The target is a DUF6922 domain-containing protein from the Microgenomates group, possibly just one domain of it: MIPKRLQGVLWSKRVSKLDKKRDAAYIVHQVLAHGGWQDLGWLIRTYGLGRIKRVFLDNPFRGYRPEKLNFAARILLGLKGFDEGKYGQTQLGRSR

The starting binder is a nanobody, numbered sequentially along its chain: QVQLQESGGGLVQAGGSLRLSCAKSGRTSSFLFMGWFRQAPGKEREFVAAIRLSGGATNYADSVKGRFTILRDKGMNTAYLQMNSLEPEDTAVYYCAAIDANFDDGSALEFWGQGTQVTVSS

Backbone model:
Amino acid sequence: MIPKRLQGVLWSKRVSKLDKKRDAAYIVHQVLAHGGWQDLGWLIRTYGLGRIKRVFLDNPFRGYRPEKLNFAARILLGLKGFDEGKYGQTQLGRSR
Amino acid sequence: QVQLQESGGGLVQAGGSLRLSCAKSGRTSSFLFMGWFRQAPGKEREFVAAIRLSGGATNYADSVKGRFTILRDKGMNTAYLQMNSLEPEDTAVYYCAAIDANFDDGSALEFWGQGTQVTVSS
């Protein structure tokens, strides 16, 4: 069951209509890119770090600000290298 | 029981430095990462810095980059926040936080300290 408090992070669909298995890639990326510490705790409890890492790598998403991408990839998932160009969004003064 | 204990807060003049410490007390499980948050009066709590205890990768809020450094000790249960070039707007209660590294199946344990006051006078 997906907490209602996540509706502000999971804005593309009502949380009551989301499925944790079917919508895993959307949920993982939205929480990593836009969620807070409590939301991160829920994500880890729901999927486990192994599945989060698999989803992150197998389903690139271009919605990350640089600091969020660095946190997700390097702090949370412990990745030493990955194709950052598939995930990053425009920094100030750069186009997508 | 695992608890986080902050220390090192206090009063300092603008331009000065402080070092905060956060130590885990209790059983020996390793944290995955540790971090610092802060909350000024009347404001929302905001992220400051984080470090992955294995490998030492760091992440900083833009407002503190170049001034603050997060460090860890070799025991991997203590994080430090070296705060240089302090400004009055750094005045806040600083909270240590961590997430336990010993889960793989959806169990996560978030830990928060009680907070330590940092006051930067002009």
């Amino acid at each position: 069951m997906i907490p209602k408090r996540l509706q502000g992070v999971l804005w593309s669909k009502r949380v009551s209509k989301l499925d944790k298995k079917r919508d895993a890639a959307y949920i993982v990326h939205q929480v990593l890119a836009h969620g807070g510490w409590q939301d991160l705790g829920w994500l880890i409890r729901t999927y486990g770090l192994g599945r989060i890492k698999r989803v992150f790598l197998d389903n690139p998403f271009r919605g990350y600000r640089p600091e969020k991408l660095n946190f997700a990839a390097r702090i949370l998932l412990g990745l030493k290298g990955f194709d950052e160009g598939k995930y990053g969004q425009t920094q100030l003064g750069r186009s997508r | 029981q695992v608890q986080l204990q902050e220390s090192g807060g206090g009063l300092v003049q603008a331009g000065g430095s402080l070092r905060l410490s956060c130590a885990k007390s209790g059983r020996t499980s390793s944290f995955l990462f540790m971090g610092w948050f802060r909350q000024a009066p009347g404001k929302e709590r905001e992220f400051v810095a984080a470090i992955r205890l294995s490998g030492g990768a760091t992440n900083y809020a833009d407002s503190v980059k170049g001034r603050f450094t997060i460090l860890r000790d070799k025991g991997m249960n203590t994080a430090y926040l070296q705060m240089n070039s302090l400004e009055p707007e750094d005045t806040a209660v600083y909270y240590c936080a961590a997430i336990d590294a010993n889960f793989d199946d959806g169990s996560a344990l978030e830990f928060w300290g009680q907070g330590t006051q940092v006051t930067v006078s002009s």

The site is largely helical. The target's Trp37, Ile44, Leu49, Phe71, Ile75 and Leu76 offer a hydrophobic surface, with Arg45, Glu67 and Asn70 as polar partners. All structures and effects are computed, not measured, by comparing how well modelled interfaces score. Each step mutates the parent, the best design so far.

What does p.Leu32Ile do in CDR1? Predicted binding is essentially unchanged, and the parent stays. Both side chains lie against the target's Leu49, so moving the branch point seems to matter little.

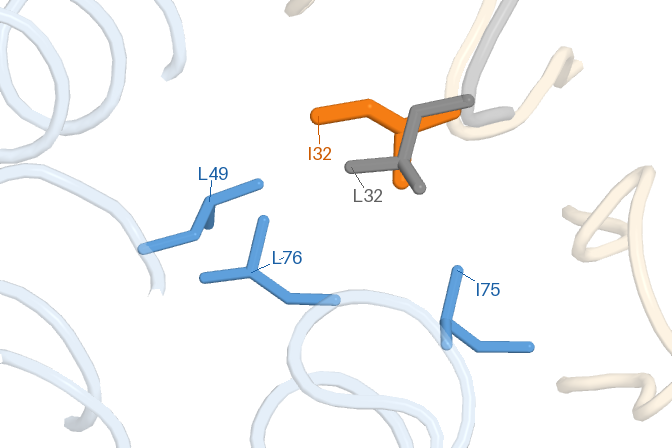
The p.Leu32Ile site with target Leu49, Ile75 and Leu76, showing the old side chain in gray, the new in orange and the target in blue. In every panel, a dashed line is a polar contact in that particular model; the text goes by what most predictions agree on, which may be fewer bonds.

How does the neighboring p.Phe33Ile fare? It scores above the parent and replaces it. Isoleucine gives up the target's Phe71 but keeps Trp37, Ile75 and Leu76, while the binder's Ala108 gains a backbone hydrogen bond to target Arg45. A smaller hydrophobic group may let the binder settle more snugly.

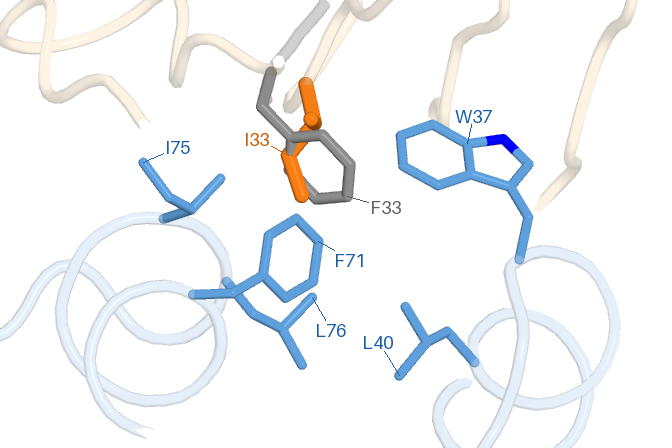
The p.Phe33Ile site with target Trp37, Phe71, Ile75 and Leu76.

What follows from p.Asp100Glu with p.Phe103Tyr in CDR3? Predicted binding is improved, and both are carried forward. Neither acid at 100 has a lasting target contact, and both rings at 103 rest on the target's Leu49 and Gly50. The contacts do not explain the gain, and neither mutation can be credited alone.

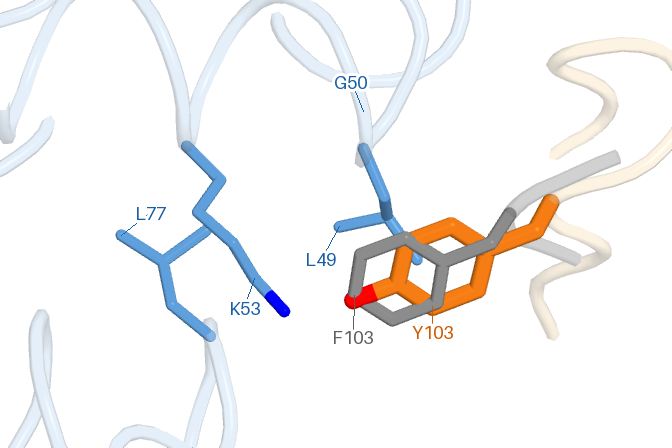
The p.Phe103Tyr site with target Leu49, Gly50, Lys53 and Leu77.

Further along CDR3, what about p.Ala108Gln? This step scores below the parent. Alanine touches the target's Ile44 and hydrogen-bonds through its backbone to Arg45, whereas glutamine holds neither. The binder's Ala101 and Tyr103 also lose contacts, suggesting that the longer side chain displaces the loop.

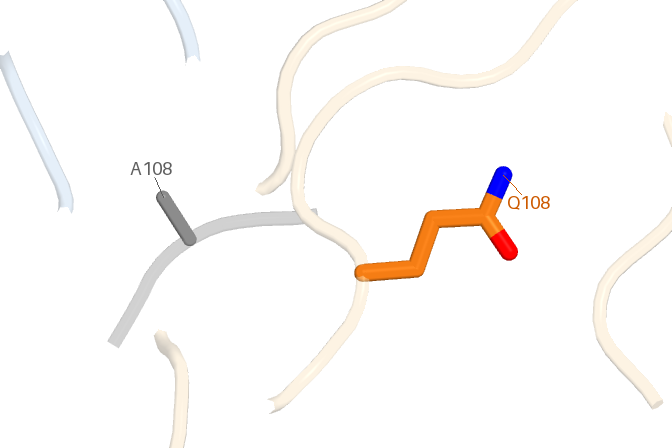
The p.Ala108Gln site, with the old binder laid onto the new pose and no target residue near enough to draw.

How does p.Asn59Arg in CDR2 combine with p.Tyr103Phe? Predicted binding is greatly reduced. Asn59 hydrogen-bonds to the target's Asn70 and Glu67 backbone; arginine reaches both residues but makes neither bond. The binder's Ala57 and Thr58 lose their hold too, and Phe103 leaves target Gly50. The disturbed CDR2 is a likely cause, though this pair cannot isolate it.

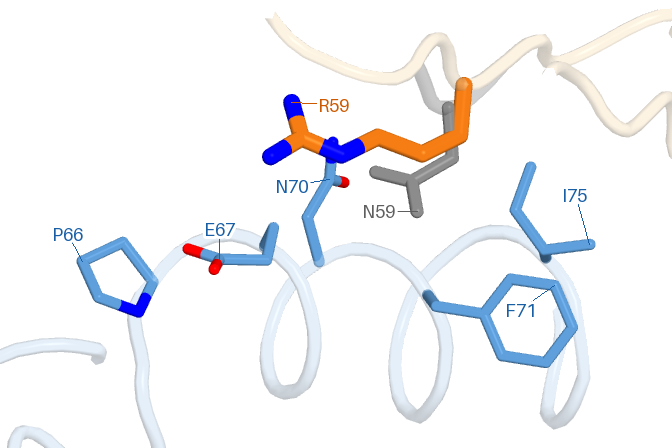
The p.Asn59Arg site with target Glu67, Asn70, Phe71 and Ile75.

What happens with p.Leu32Thr in CDR1 and p.Arg52Trp in CDR2? The variant scores far below the parent, and the model cannot place it reliably. In the parent, Leu32 only grazes the target, while Arg52 hydrogen-bonds to the backbone of target Ile75 and Leu76. Tryptophan probably cannot reproduce those bonds, making it the likelier culprit.

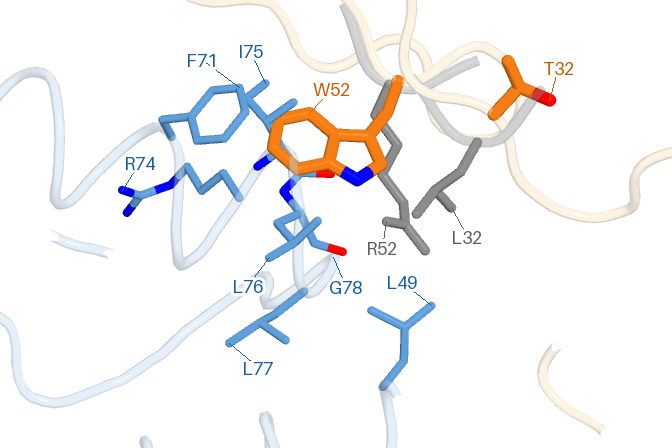
The p.Arg52Trp and p.Leu32Thr variant laid onto the parent's pose, with target Leu49, Ile75, Leu76 and Gly78.

What is the effect of p.Gly106Asn in CDR3? Predicted binding is improved, making this the new parent. Glycine only brushes the target, but asparagine lies against its Arg45 and Gly48 and hydrogen-bonds to the Arg45 backbone. A short, neutral amide appears to suit this helix end, where backbone groups are exposed.

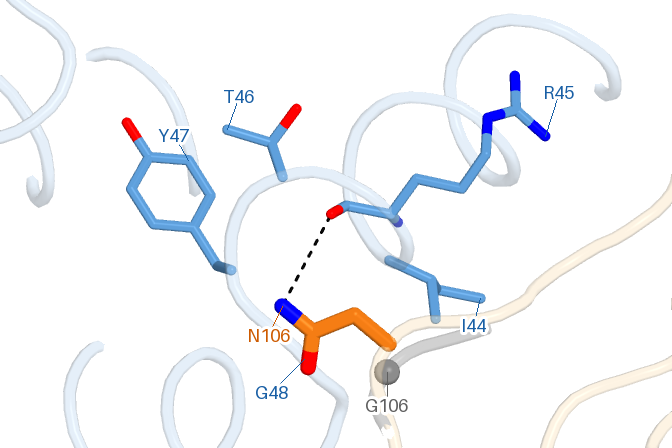
The p.Gly106Asn site with target Ile44, Arg45 and Gly48.

Where do p.Ala98Ile and p.Ile99Asn, at the start of CDR3, leave the design? It scores far below the parent. Residue 98 keeps its backbone hydrogen bond to target Trp37. Asn99 adds bonds to the backbone of target Trp37 and Gly41 but loses Leu40, and the binder's Leu32, Ala101 and Tyr103 shed contacts. Burying a polar group may be costly, although the added bulk at 98 could also be responsible.

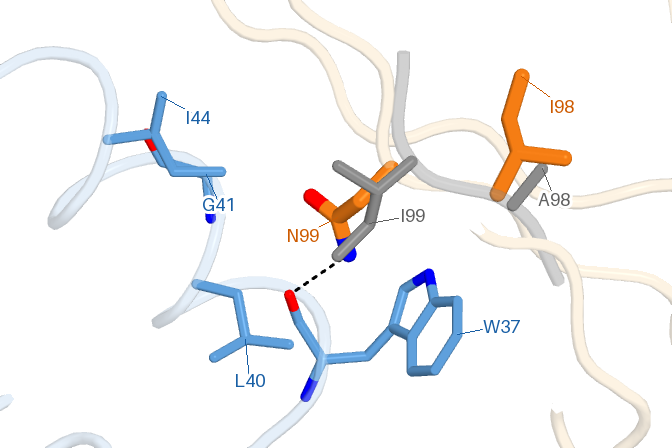
The p.Ile99Asn and p.Ala98Ile sites with target Trp37, Leu40, Gly41 and Ile44.

Back in the middle of CDR3, how does p.Asn106Glu do? Predicted binding is sharply reduced. Glutamate forms no salt bridge with the target's Arg45 and hardly reaches it. Unable to donate a side-chain hydrogen bond, it loses asparagine's link to that backbone, and the binder's Ala101, Tyr103 and Ala108 lose contacts as well.

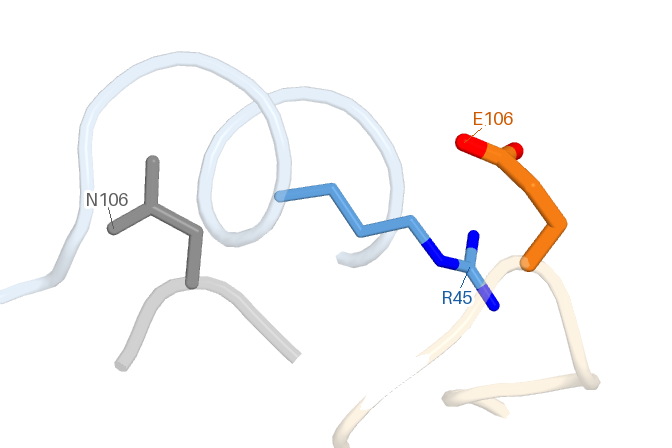
The p.Asn106Glu site with target Arg45, the old binder laid onto the new pose.

What comes of p.Leu32Arg with p.Asn106Ala? The pair scores below the parent. Arg32 leaves the target's hydrophobic Leu49, which the binder's Phe31 now touches. Ala106 still meets target Arg45 but lacks the hydrogen bond and the Gly48 contact. Either mutation could account for the drop.

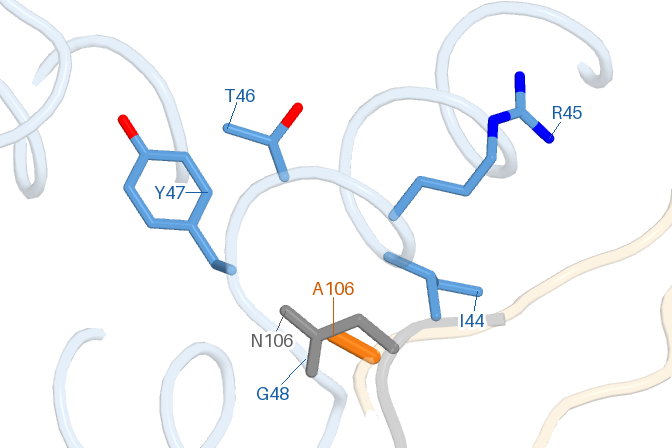
The p.Asn106Ala site with target Ile44, Arg45 and Gly48.

Near the end of CDR3, what does p.Glu110Ile do? It scores above the parent and is carried forward. Isoleucine stays against the target's Trp37 and Gly41, while giving up Gln38 and a salt bridge to Arg45. A few contacts elsewhere disappear too. Covering this surface with a nonpolar group is plausibly worth more than the ion pair.

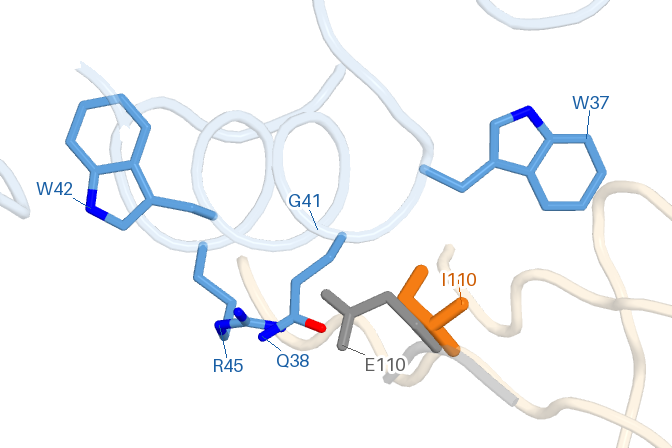
The p.Glu110Ile site with target Trp37, Gln38, Gly41 and Arg45.

How do p.Gly35Phe in CDR1 and p.Ala101Val in CDR3 work together? Predicted binding is much reduced. Phe35 reaches the target's Trp37 and Phe71, and Val101 adds Leu49 to its Ile44 contact. However, the binder's Ile33, Ala50 and Asn59 each lose a contact, so the extra bulk may be crowding out existing interactions.

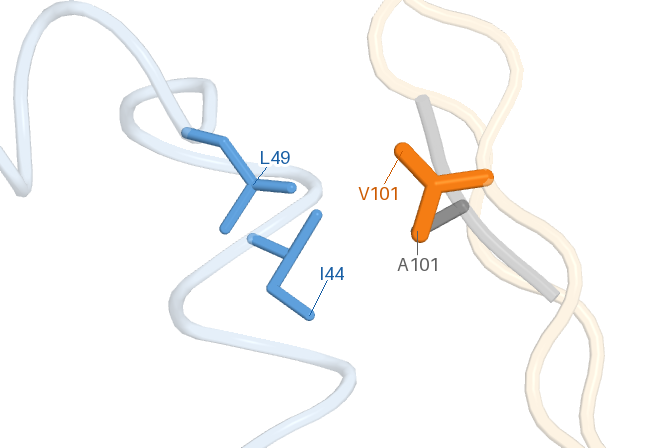
The p.Ala101Val site with target Ile44 and Leu49.

What does the reversion p.Asn106Gly do in the present parent? It scores below it. Asparagine here rests against the target's Arg45 and Gly48, though without its earlier hydrogen bond, while glycine only skims Ile44 and Arg45. The binder's Tyr103 also loses a hydrogen bond to the target's Leu77 backbone, hinting that asparagine steadies the loop.

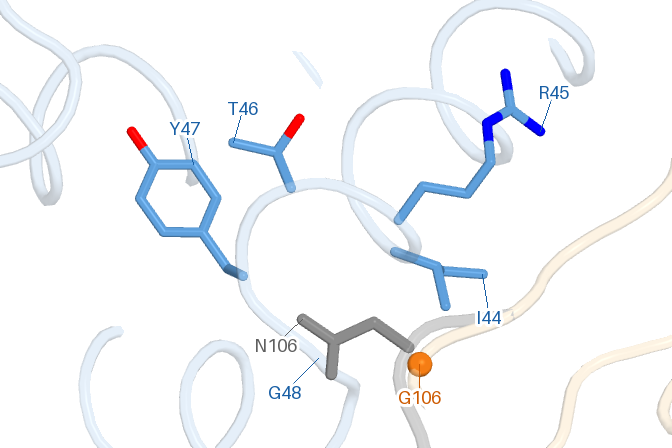
The p.Asn106Gly site with target Ile44, Arg45 and Gly48.

What about p.Arg52Val together with p.Asn106Ala? Predicted binding is greatly reduced, and no dependable pose emerges. Valine's side chain cannot hydrogen-bond to the backbone of target Ile75 and Leu76. Since an earlier Ala106 variant still docked, suspicion falls on losing Arg52, although that mutation is not isolated.

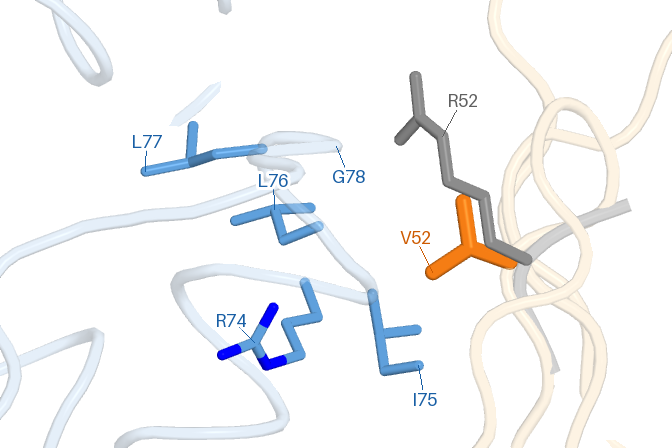
The p.Arg52Val site laid onto the parent's pose, with target Ile75, Leu76 and Gly78.

What if p.Asn106Gly is paired with p.Leu109Pro in CDR3? This step scores far below the parent. Gly106 scarcely meets target Arg45, residue 109 has no stable target contact in either form, and the binder's Asn59, Ala101 and Tyr103 lose contacts. The drop exceeds that from glycine alone, so proline's constrained backbone probably distorts the loop.

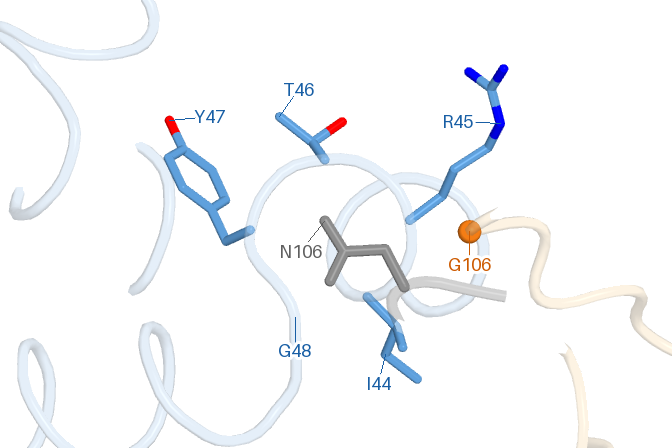
The p.Asn106Gly site in the double mutant, with target Ile44, Arg45 and Gly48.

How does CDR3 respond to p.Tyr103Ser? Predicted binding is about unchanged, and the parent is retained. Tyrosine touches the target's Leu49 and Gly50 and hydrogen-bonds to the Leu77 backbone, while serine keeps none of this. The contacts do not explain the tie; these interactions apparently contribute little overall.

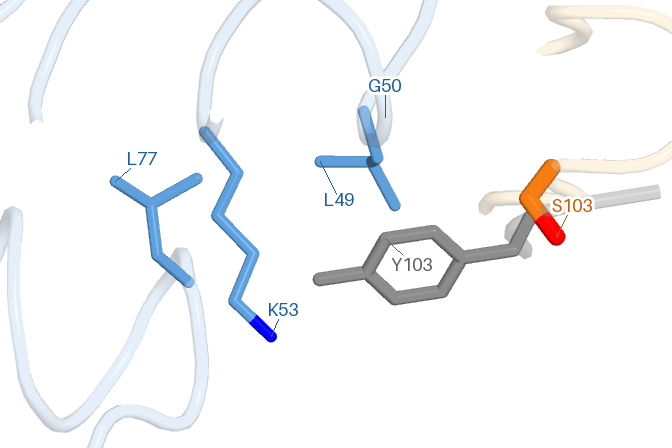
The p.Tyr103Ser site with target Leu49, Gly50 and Leu77.

In CDR2, what does p.Asn59Trp do? It scores far below the parent. Tryptophan touches the target's Asn70 and Ile75 but loses Phe71 and both hydrogen bonds. As with arginine, the binder's Ala57 and Thr58 let go of target Arg74 and Asn70, suggesting that a large side chain pushes this strand away.

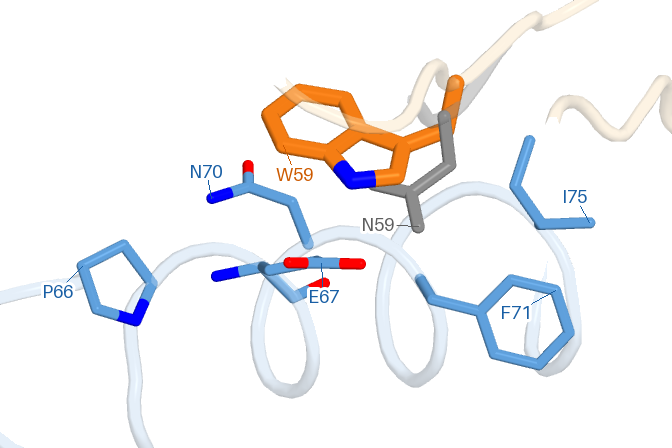
The p.Asn59Trp site with target Glu67, Asn70, Phe71 and Ile75.

And p.Ile51Pro, also in CDR2? Predicted binding is heavily reduced, with no trustworthy placement on the target. Ile51 makes only glancing contact with target Ile75, so the cause is probably structural: proline lacks a backbone NH and may disrupt the strand that presents the binder's Arg52.

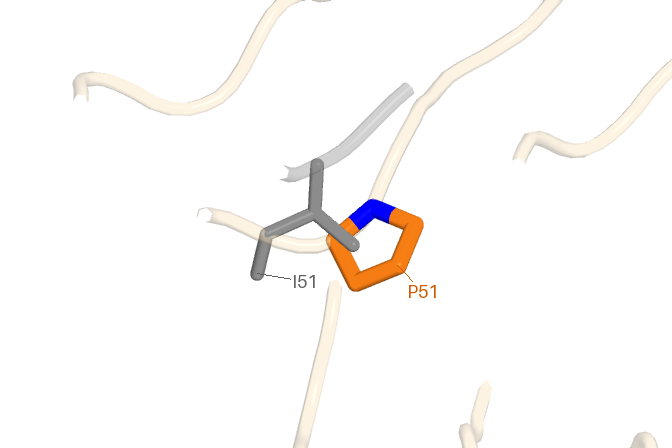
The p.Ile51Pro variant laid onto the parent's pose, with no target residue near enough to draw.

The best design carries p.Phe33Ile, p.Asp100Glu, p.Phe103Tyr, p.Gly106Asn and p.Glu110Ile. It scores far above the start, and its interface is predicted with confidence: QVQLQESGGGLVQAGGSLRLSCAKSGRTSSFLIMGWFRQAPGKEREFVAAIRLSGGATNYADSVKGRFTILRDKGMNTAYLQMNSLEPEDTAVYYCAAIEANYDDNSALIFWGQGTQVTVSS

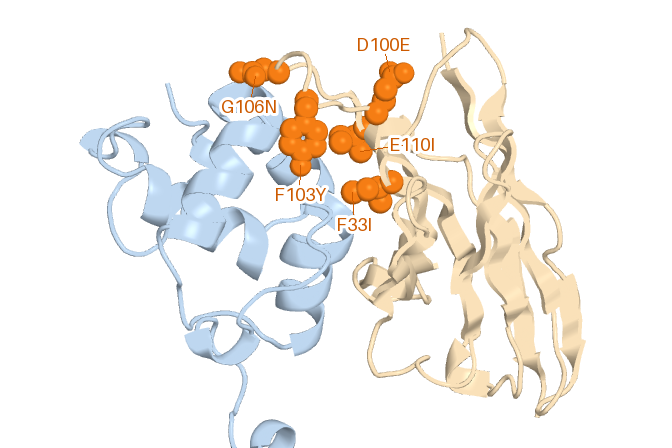
The final complex, with the target pale blue, the binder pale orange and the side chains that differ from the start as orange spheres.

The predictions favor a binder that surrounds the target's Trp37 with moderately sized hydrophobic side chains, notably isoleucine at binder positions 33, 99 and 110. In CDR2, they favor keeping Arg52 to bond with the backbone of target Ile75 and Leu76, and the compact Asn59 to engage Glu67 and Asn70. Along target Ile44, Arg45 and Gly48, they favor a small binder residue at 108 and a neutral amide at 106. Binder position 32 accepts leucine or isoleucine, and 103 can do without its ring.

They disfavor bulk at binder positions 59 and 108, glutamate at 106, and proline at 51 and probably 109. Enlarging 35 with 101, or placing a polar residue at 99 beside a larger 98, also fares poorly, though only as pairs. An acid facing the target's Arg45 is not favored at either position examined.